Editing a nanobody against a Rokubacteria BPL/LPL domain

The site posed a problem of mixed chemistry: aromatic rings and polar backbone groups on the target's strands lay beside leucine, alanine and glutamine on a helix. A binder had to cover the greasy side chains without leaving buried polar groups unpaired. The target was a BPL/LPL catalytic domain-containing protein from unclassified Candidatus Rokubacteria, and the binder was a 124-residue nanobody. All structures and outcomes here came from a prediction model, and real binding may differ.

Target sequence: MGAGEGDGLEGTDVSDPGTAPGIDRLSIDLIRRRLASERLGRHIYLFGPAASSCALARQLADAGAEEGTVVLAEDVAGLHLAVLLRPDLPLRSAARFASIATLALADTLGSGGGPDAVECTMTARGTQYVILGIGAEWDPEHLAAARADRNGFTATFLDHLDRWFGRYEAEGVGALATGRRATGRPTIRELP

Starting nanobody: QVQLQESGGGLVQAGGSLKLSCTASGLSVMLLTMGWFRQIARKKREFVASINPSDGSTNYLDSVKGRFIISRDDAKNTLYLQMNSLKPEDTAVYYCAARIGFGDTGREESYKYWGQGTQVTVSS

Backbone model:
Amino acid sequence: MGAGEGDGLEGTDVSDPGTAPGIDRLSIDLIRRRLASERLGRHIYLFGPAASSCALARQLADAGAEEGTVVLAEDVAGLHLAVLLRPDLPLRSAARFASIATLALADTLGSGGGPDAVECTMTARGTQYVILGIGAEWDPEHLAAARADRNGFTATFLDHLDRWFGRYEAEGVGALATGRRATGRPTIRELP
Amino acid sequence: QVQLQESGGGLVQAGGSLKLSCTASGLSVMLLTMGWFRQIARKKREFVASINPSDGSTNYLDSVKGRFIISRDDAKNTLYLQMNSLKPEDTAVYYCAARIGFGDTGREESYKYWGQGTQVTVSS
């Protein structure tokens, strides 16, 4: 019943002063209804704008949280998404996971109505886990057109991320060479 | 590794109040399902109250609903149980419990981390 159980009952809220007019409210329930992936998004945490989604995801990862854990932080006209991945691969390369993220973003943005700015970050701790962070913002003009769908963007991105990650696991780096990548280069950080 | 430390137990007269605390380390309480369980002498441990991660939604044992209030202070990383209108039947060892993420809040088997317990004794 709680927020992490996918209950989107808070979706009855009207816009507050910190929320741009015409933008939808993030709802775990609405995200899960659209989500096809069984691996990513089993546990979704939703926080307000003061939370650092990547910092909280790292805490969960260090404490043993399972792959596919997602932390969302809602902002006035945007969101920040952190995804916990636990790849079982003998070779680690931050560039490869950055490629997976940008391929998933490109597929997500290709359907239109997506954010106007995105940034991608990646934090890795040895072979234990990778935290993929996505920051997304919508221009006020596009929000006013009632085409912003942050719940849909989140679900769609997670589904594409799962697909590209699965292809990489099955086929290695060669699978990544055929995809169209989103603009922008991920920021990559290795933890000690 | 999540570690839990209870405090605030003691002796109190029936009808009185007591506030239990449980300080967590190793993880933000916002990310935990946390709960209180109690063990009355010679009985199995029973669920008392829980608070879910993130939104802080709560659940209560029917017999304490309206008298006990579970809460948390995210800045102090501390879980509380405010116990009001105490009855001799509330006498027990109270345990703080936690698990990462969401789980079945009413079953003790769902909780991975436990404190050592604090005694609450309610005299008539």

Numbering ran sequentially along each chain, not by an antibody scheme, and all edits were in the binder. Initially, its CDR1 met the target's helix and aromatic rings, while S54 in CDR2 and G101 in CDR3 hydrogen-bonded to target strand residues.

The first candidate combined L31R and S54L, and predicted engagement of the target waned. Binder L31 had nestled among target Y45, F47, L56, Q59 and L60, while binder S54 had bonded to the backbone of target L46. The variant had no reliable placement. Burying a charge or losing the hydroxyl could have been responsible, but the two were not separated.

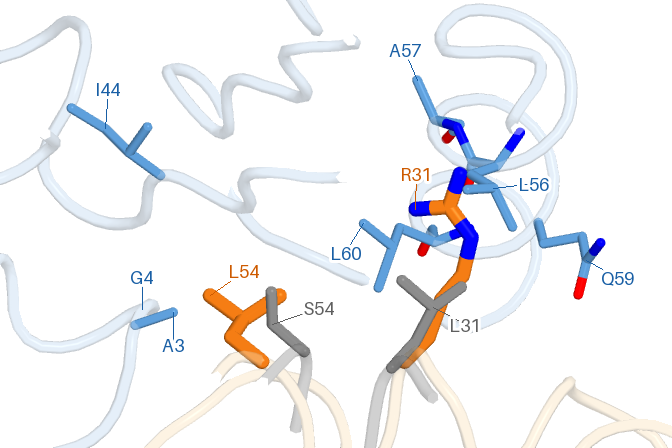
L31R and S54L laid onto the earlier pose near target L56, Q59 and L60, with old side chains gray, new ones orange and target residues blue. Here and below, any dashes link polar atoms that lie close in one sampled model; only those that persist from model to model count as bonds in the text.

For L27I, the model suggested greatly enhanced recognition of the target. Both side chains rested against target Q59, while the binder shifted and its S54 stopped packing against target F47. These contacts did not explain the gain. The candidate became the current lead.

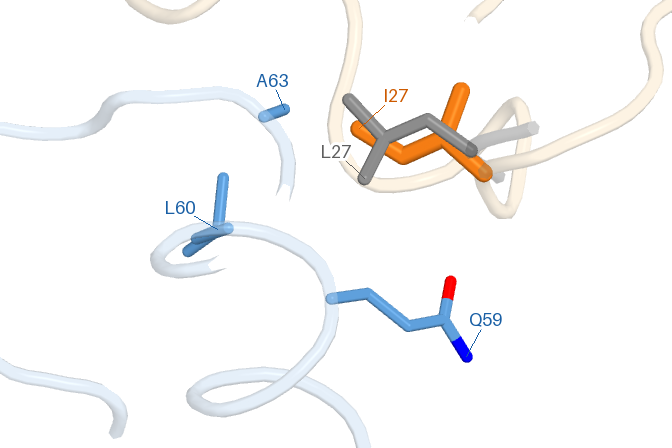
L27I beside target Q59, L60 and A63.

With S54I, the direction of predicted binding was sharply downward. In the current lead, serine only grazed target Y45, L46 and F47, yet isoleucine left the model unable to settle on a complex. A branched, nonpolar group may have suited this stretch of backbone poorly.

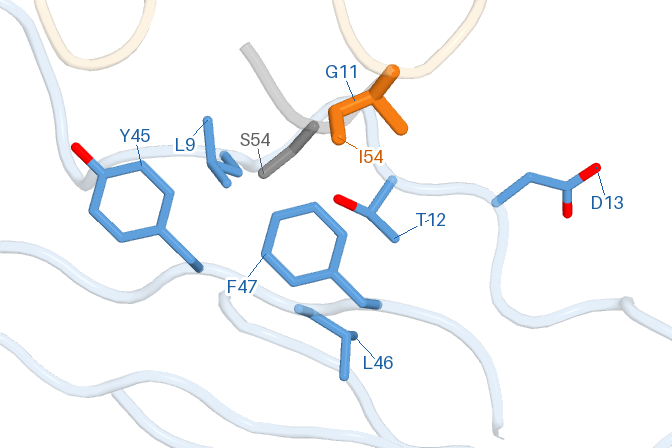
S54I with target Y45, L46 and F47.

I27L with K112Q, compared with the current lead, produced much looser predicted binding. Binder I27 had leaned on target Q59 and binder K112 had brushed target A63, but the variant's position was uncertain. Undoing the earlier gain was a plausible cause, although the lost lysine could also have mattered.

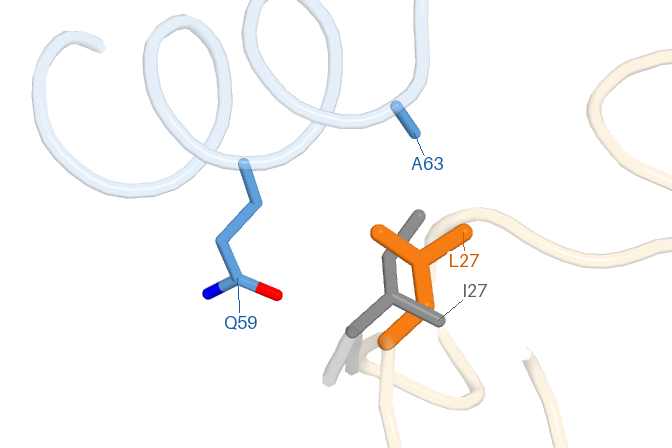
I27L near target Q59 and A63.

G101I pushed predicted binding steeply downward. The glycine backbone had hydrogen-bonded to target Y45; isoleucine instead lay against target E66 in a shifted pose. Binder P53 lost its contact with target Y45, and new contacts from binder K112 and Y113 to target A63 apparently did not compensate.

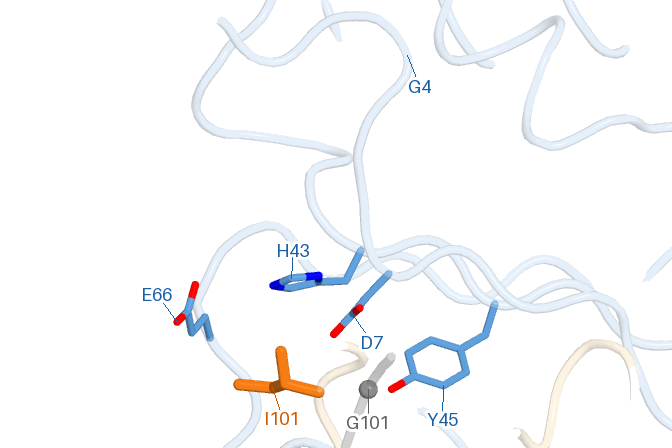
G101I among target H43, Y45 and E66.

Had I27A been adopted, the target would have been held more weakly, according to the model. Alanine scarcely reached target Q59. The pose moved, giving binder S28 a hydrogen bond to that glutamine but breaking the one from binder G101 to target Y45. Bulk at position 27 may therefore have helped seat the other loops.

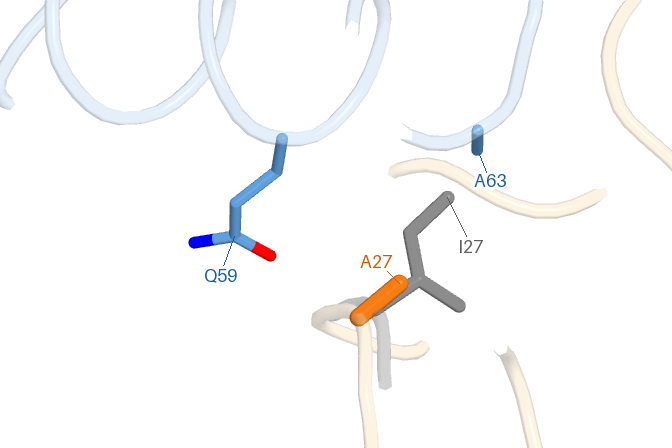
I27A beside target Q59 and A63.

Predicted engagement by the S54E variant declined. Serine's light touch on the target strand gave way to a glutamate with no lasting partner, and binder P53 came off target Y45. The long, charged side chain probably favored solvent over this largely nonpolar patch.

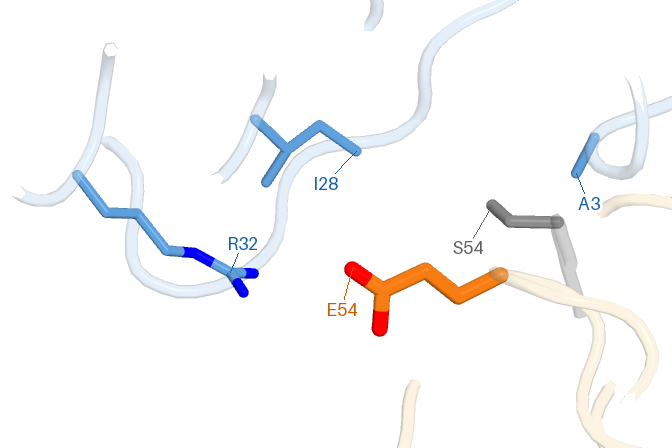
S54E, with the old binder laid onto the new pose and target A3, I28 and R32 drawn.

The model suggested that I100R severely hindered recognition. This CDR3 isoleucine had covered target L60 and A63, and with arginine no dependable pose emerged. Neither target side chain could pair with a charge, which likely made hydrocarbon the better match.

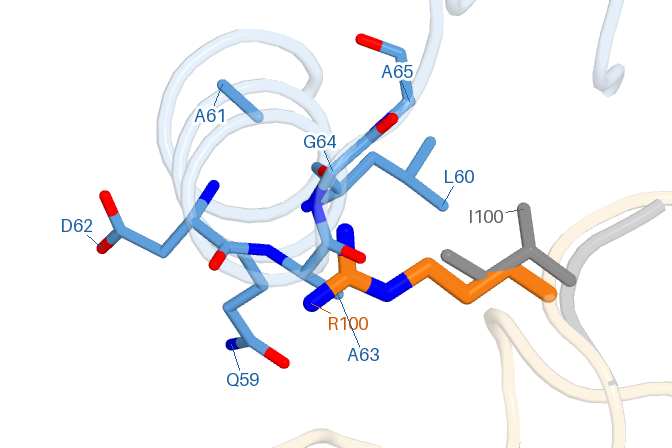
I100R laid onto the earlier pose near target L60, A63 and A65.

For L31T with S54N, computed binding fell. Threonine kept target F47, L56 and L60 but gave up Y45 and Q59. Asparagine bonded to the backbone of target I44 and L46 and touched Y45. In the shifted pose, binder S28 also bonded to target Q59, and binder F102 reached target H43. The added hydrogen bonds may not have repaid the lost leucine packing, though neither edit was tested alone.

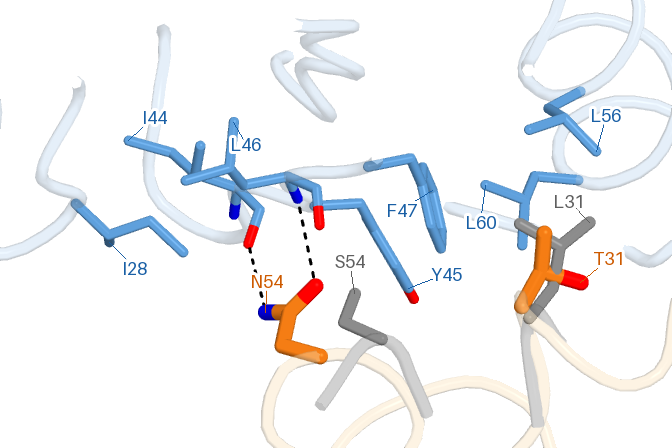
L31T and S54N with target I44, L46, F47, L56 and L60.

P53R with R107N gave about the same predicted binding as the current lead, which was retained. Arginine lay against target Y45 as proline had, perhaps through its hydrocarbon stem, and binder position 107 had no stable contact in either form. The pose shifted, and binder K112 gained a hydrogen bond to the backbone of target A63.

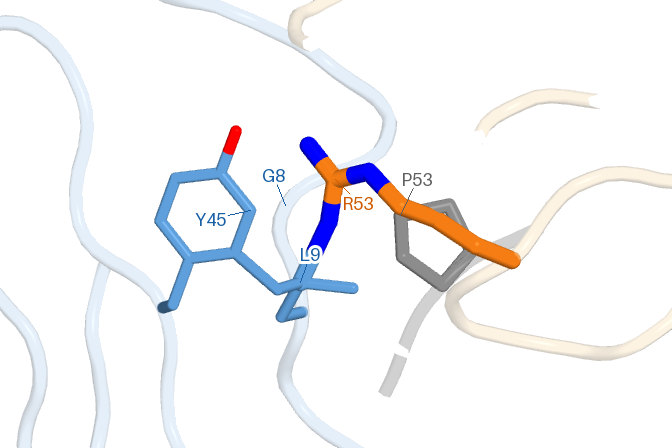
P53R near target G8, L9 and Y45.

Together, L31F and R99Y drove predicted binding far down. Binder L31 had fitted between the target's helix and aromatic rings, whereas binder R99 had no persistent target partner. The variant could not be placed with confidence. Phenylalanine may have crowded the leucine's niche, or tyrosine may have disturbed CDR3.

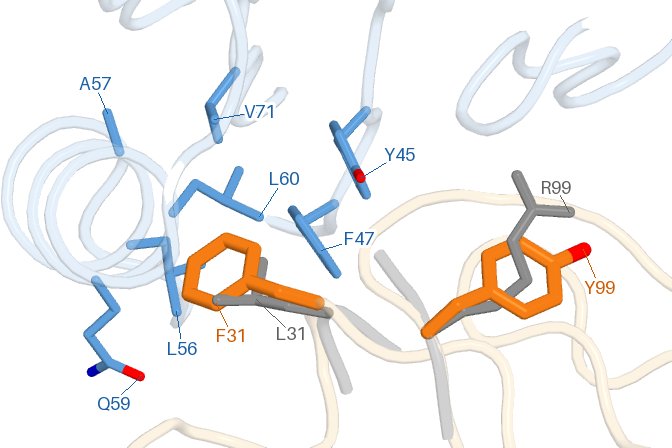
L31F and R99Y laid onto the earlier pose, with target Y45, F47, L56 and L60.

Adopting G101V was expected to weaken the hold on the target. Valine only skimmed target Y45, without glycine's backbone hydrogen bond. As the binder moved, its L31 left target Q59 and its P53 left target Y45, while its S54 and F102 met target L9. As with isoleucine, a branched side chain seemed to obstruct the backbone's close approach.

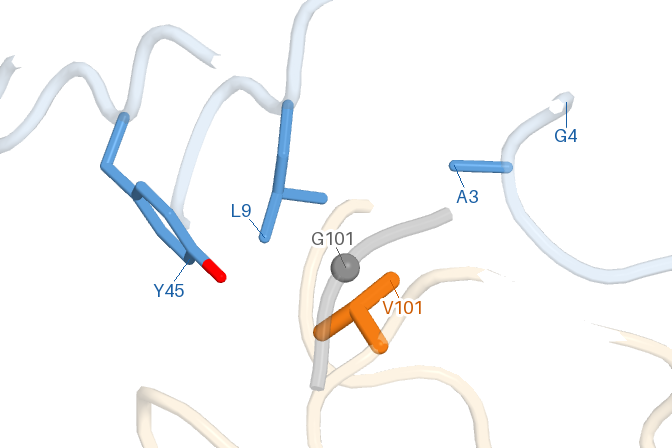
G101V near target L9 and Y45.

With I27T and S54L, modelled engagement waned dramatically. Binder I27's packing against target Q59 and binder S54's faint strand contacts gave way to an uncertain complex. Threonine offered less hydrocarbon and leucine lacked a hydroxyl, so either edit could have contributed.

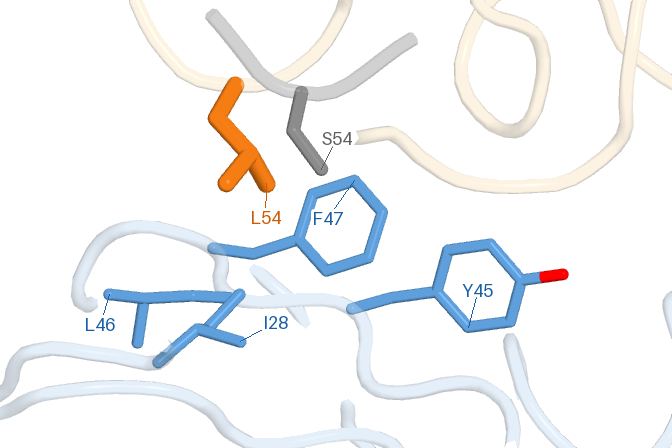
S54L beside target Y45, L46 and F47.

The model indicated that I27Y strongly impaired recognition. Isoleucine had sat against target Q59, but tyrosine yielded no trustworthy arrangement. Taken with the alanine result, this suggested a preference for a medium-sized aliphatic side chain beside the helix.

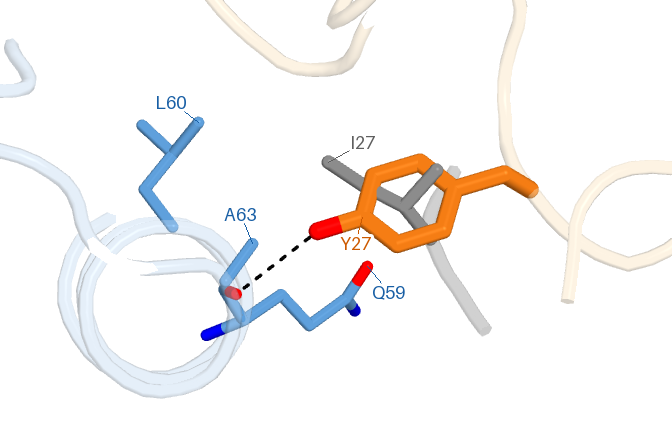
I27Y with target Q59, L60 and A63.

For T105V, the direction of predicted binding was upward. Neither threonine nor valine made sustained contact with the target, although binder S28 gained a hydrogen bond to target Q59. Exchanging a hydroxyl for a methyl may have acted through the shape of CDR3, but the contacts left the cause open. T105V joined L27I in the current lead.

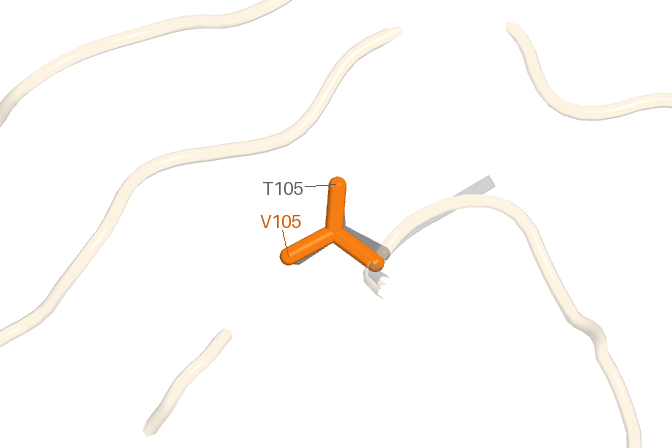
T105V, with no target residue close enough to be drawn.

I27L with M30I produced tighter predicted binding than the current lead, and both edits were kept. In a shifted pose, leucine reached target L60 and A63 as well as Q59, while isoleucine replaced methionine against target F47. Binder S54 regained its bond to the backbone of target L46, and the backbone of binder F102 bonded to target H43. Binder S28 lost its bonds to target Q59, and binder I100 left target L60. Since leucine at 27 had fared worse earlier, its value seemed to depend on the surrounding sequence, though M30I was never tested alone.

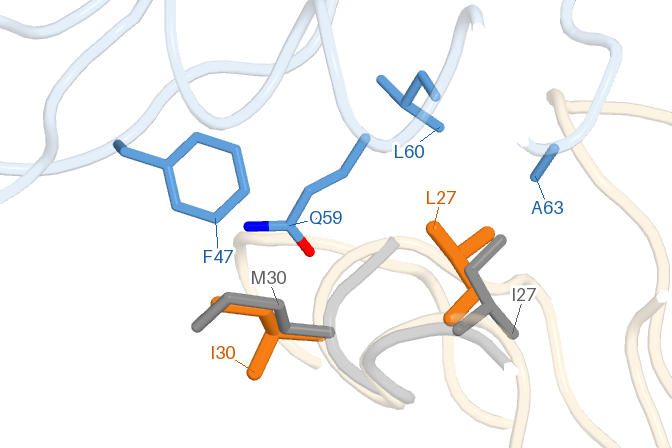
I27L and M30I, with the old binder laid onto the new pose, near target F47, Q59, L60 and A63.

That candidate was the best overall, with a confidently modelled interface and far better predicted binding than the start. With leucine restored at 27, it differed from the starting nanobody only by M30I and T105V.

Final nanobody: QVQLQESGGGLVQAGGSLKLSCTASGLSVILLTMGWFRQIARKKREFVASINPSDGSTNYLDSVKGRFIISRDDAKNTLYLQMNSLKPEDTAVYYCAARIGFGDVGREESYKYWGQGTQVTVSS

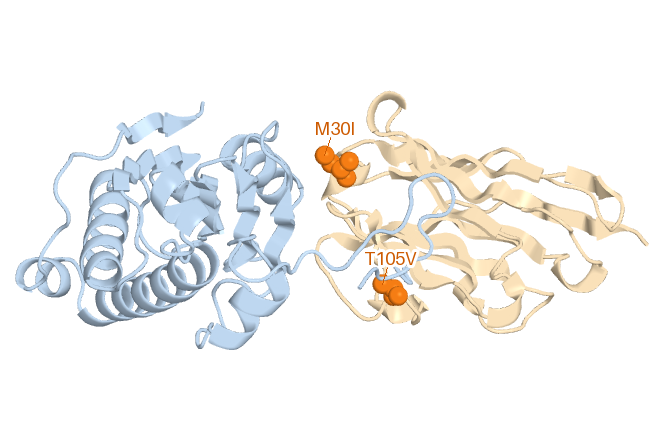
The whole final complex, target pale blue and binder pale orange, with the M30I and T105V side chains as orange spheres.

Overall, the predictions favored an aliphatic surface on the binder: L31 against target F47, L56, Q59 and L60, I30 against target F47, and I100 against target A63 and A65. Binder position 27 was best served by isoleucine or leucine, depending on context. Along the target strand, the model favored a small polar S54 bonding to the backbone of target L46, glycine at 101 bonding to target Y45, and an aromatic F102 covering target H43 and Y45. Binder position 53 appeared to accept proline or arginine against target Y45, and valine was preferred at 105 without direct contact.

The predictions disfavored arginine at binder position 100, branched side chains at 101, isoleucine or glutamate at 54, and alanine or tyrosine at 27. Every candidate that replaced binder L31 also fared worse, although each carried a second edit.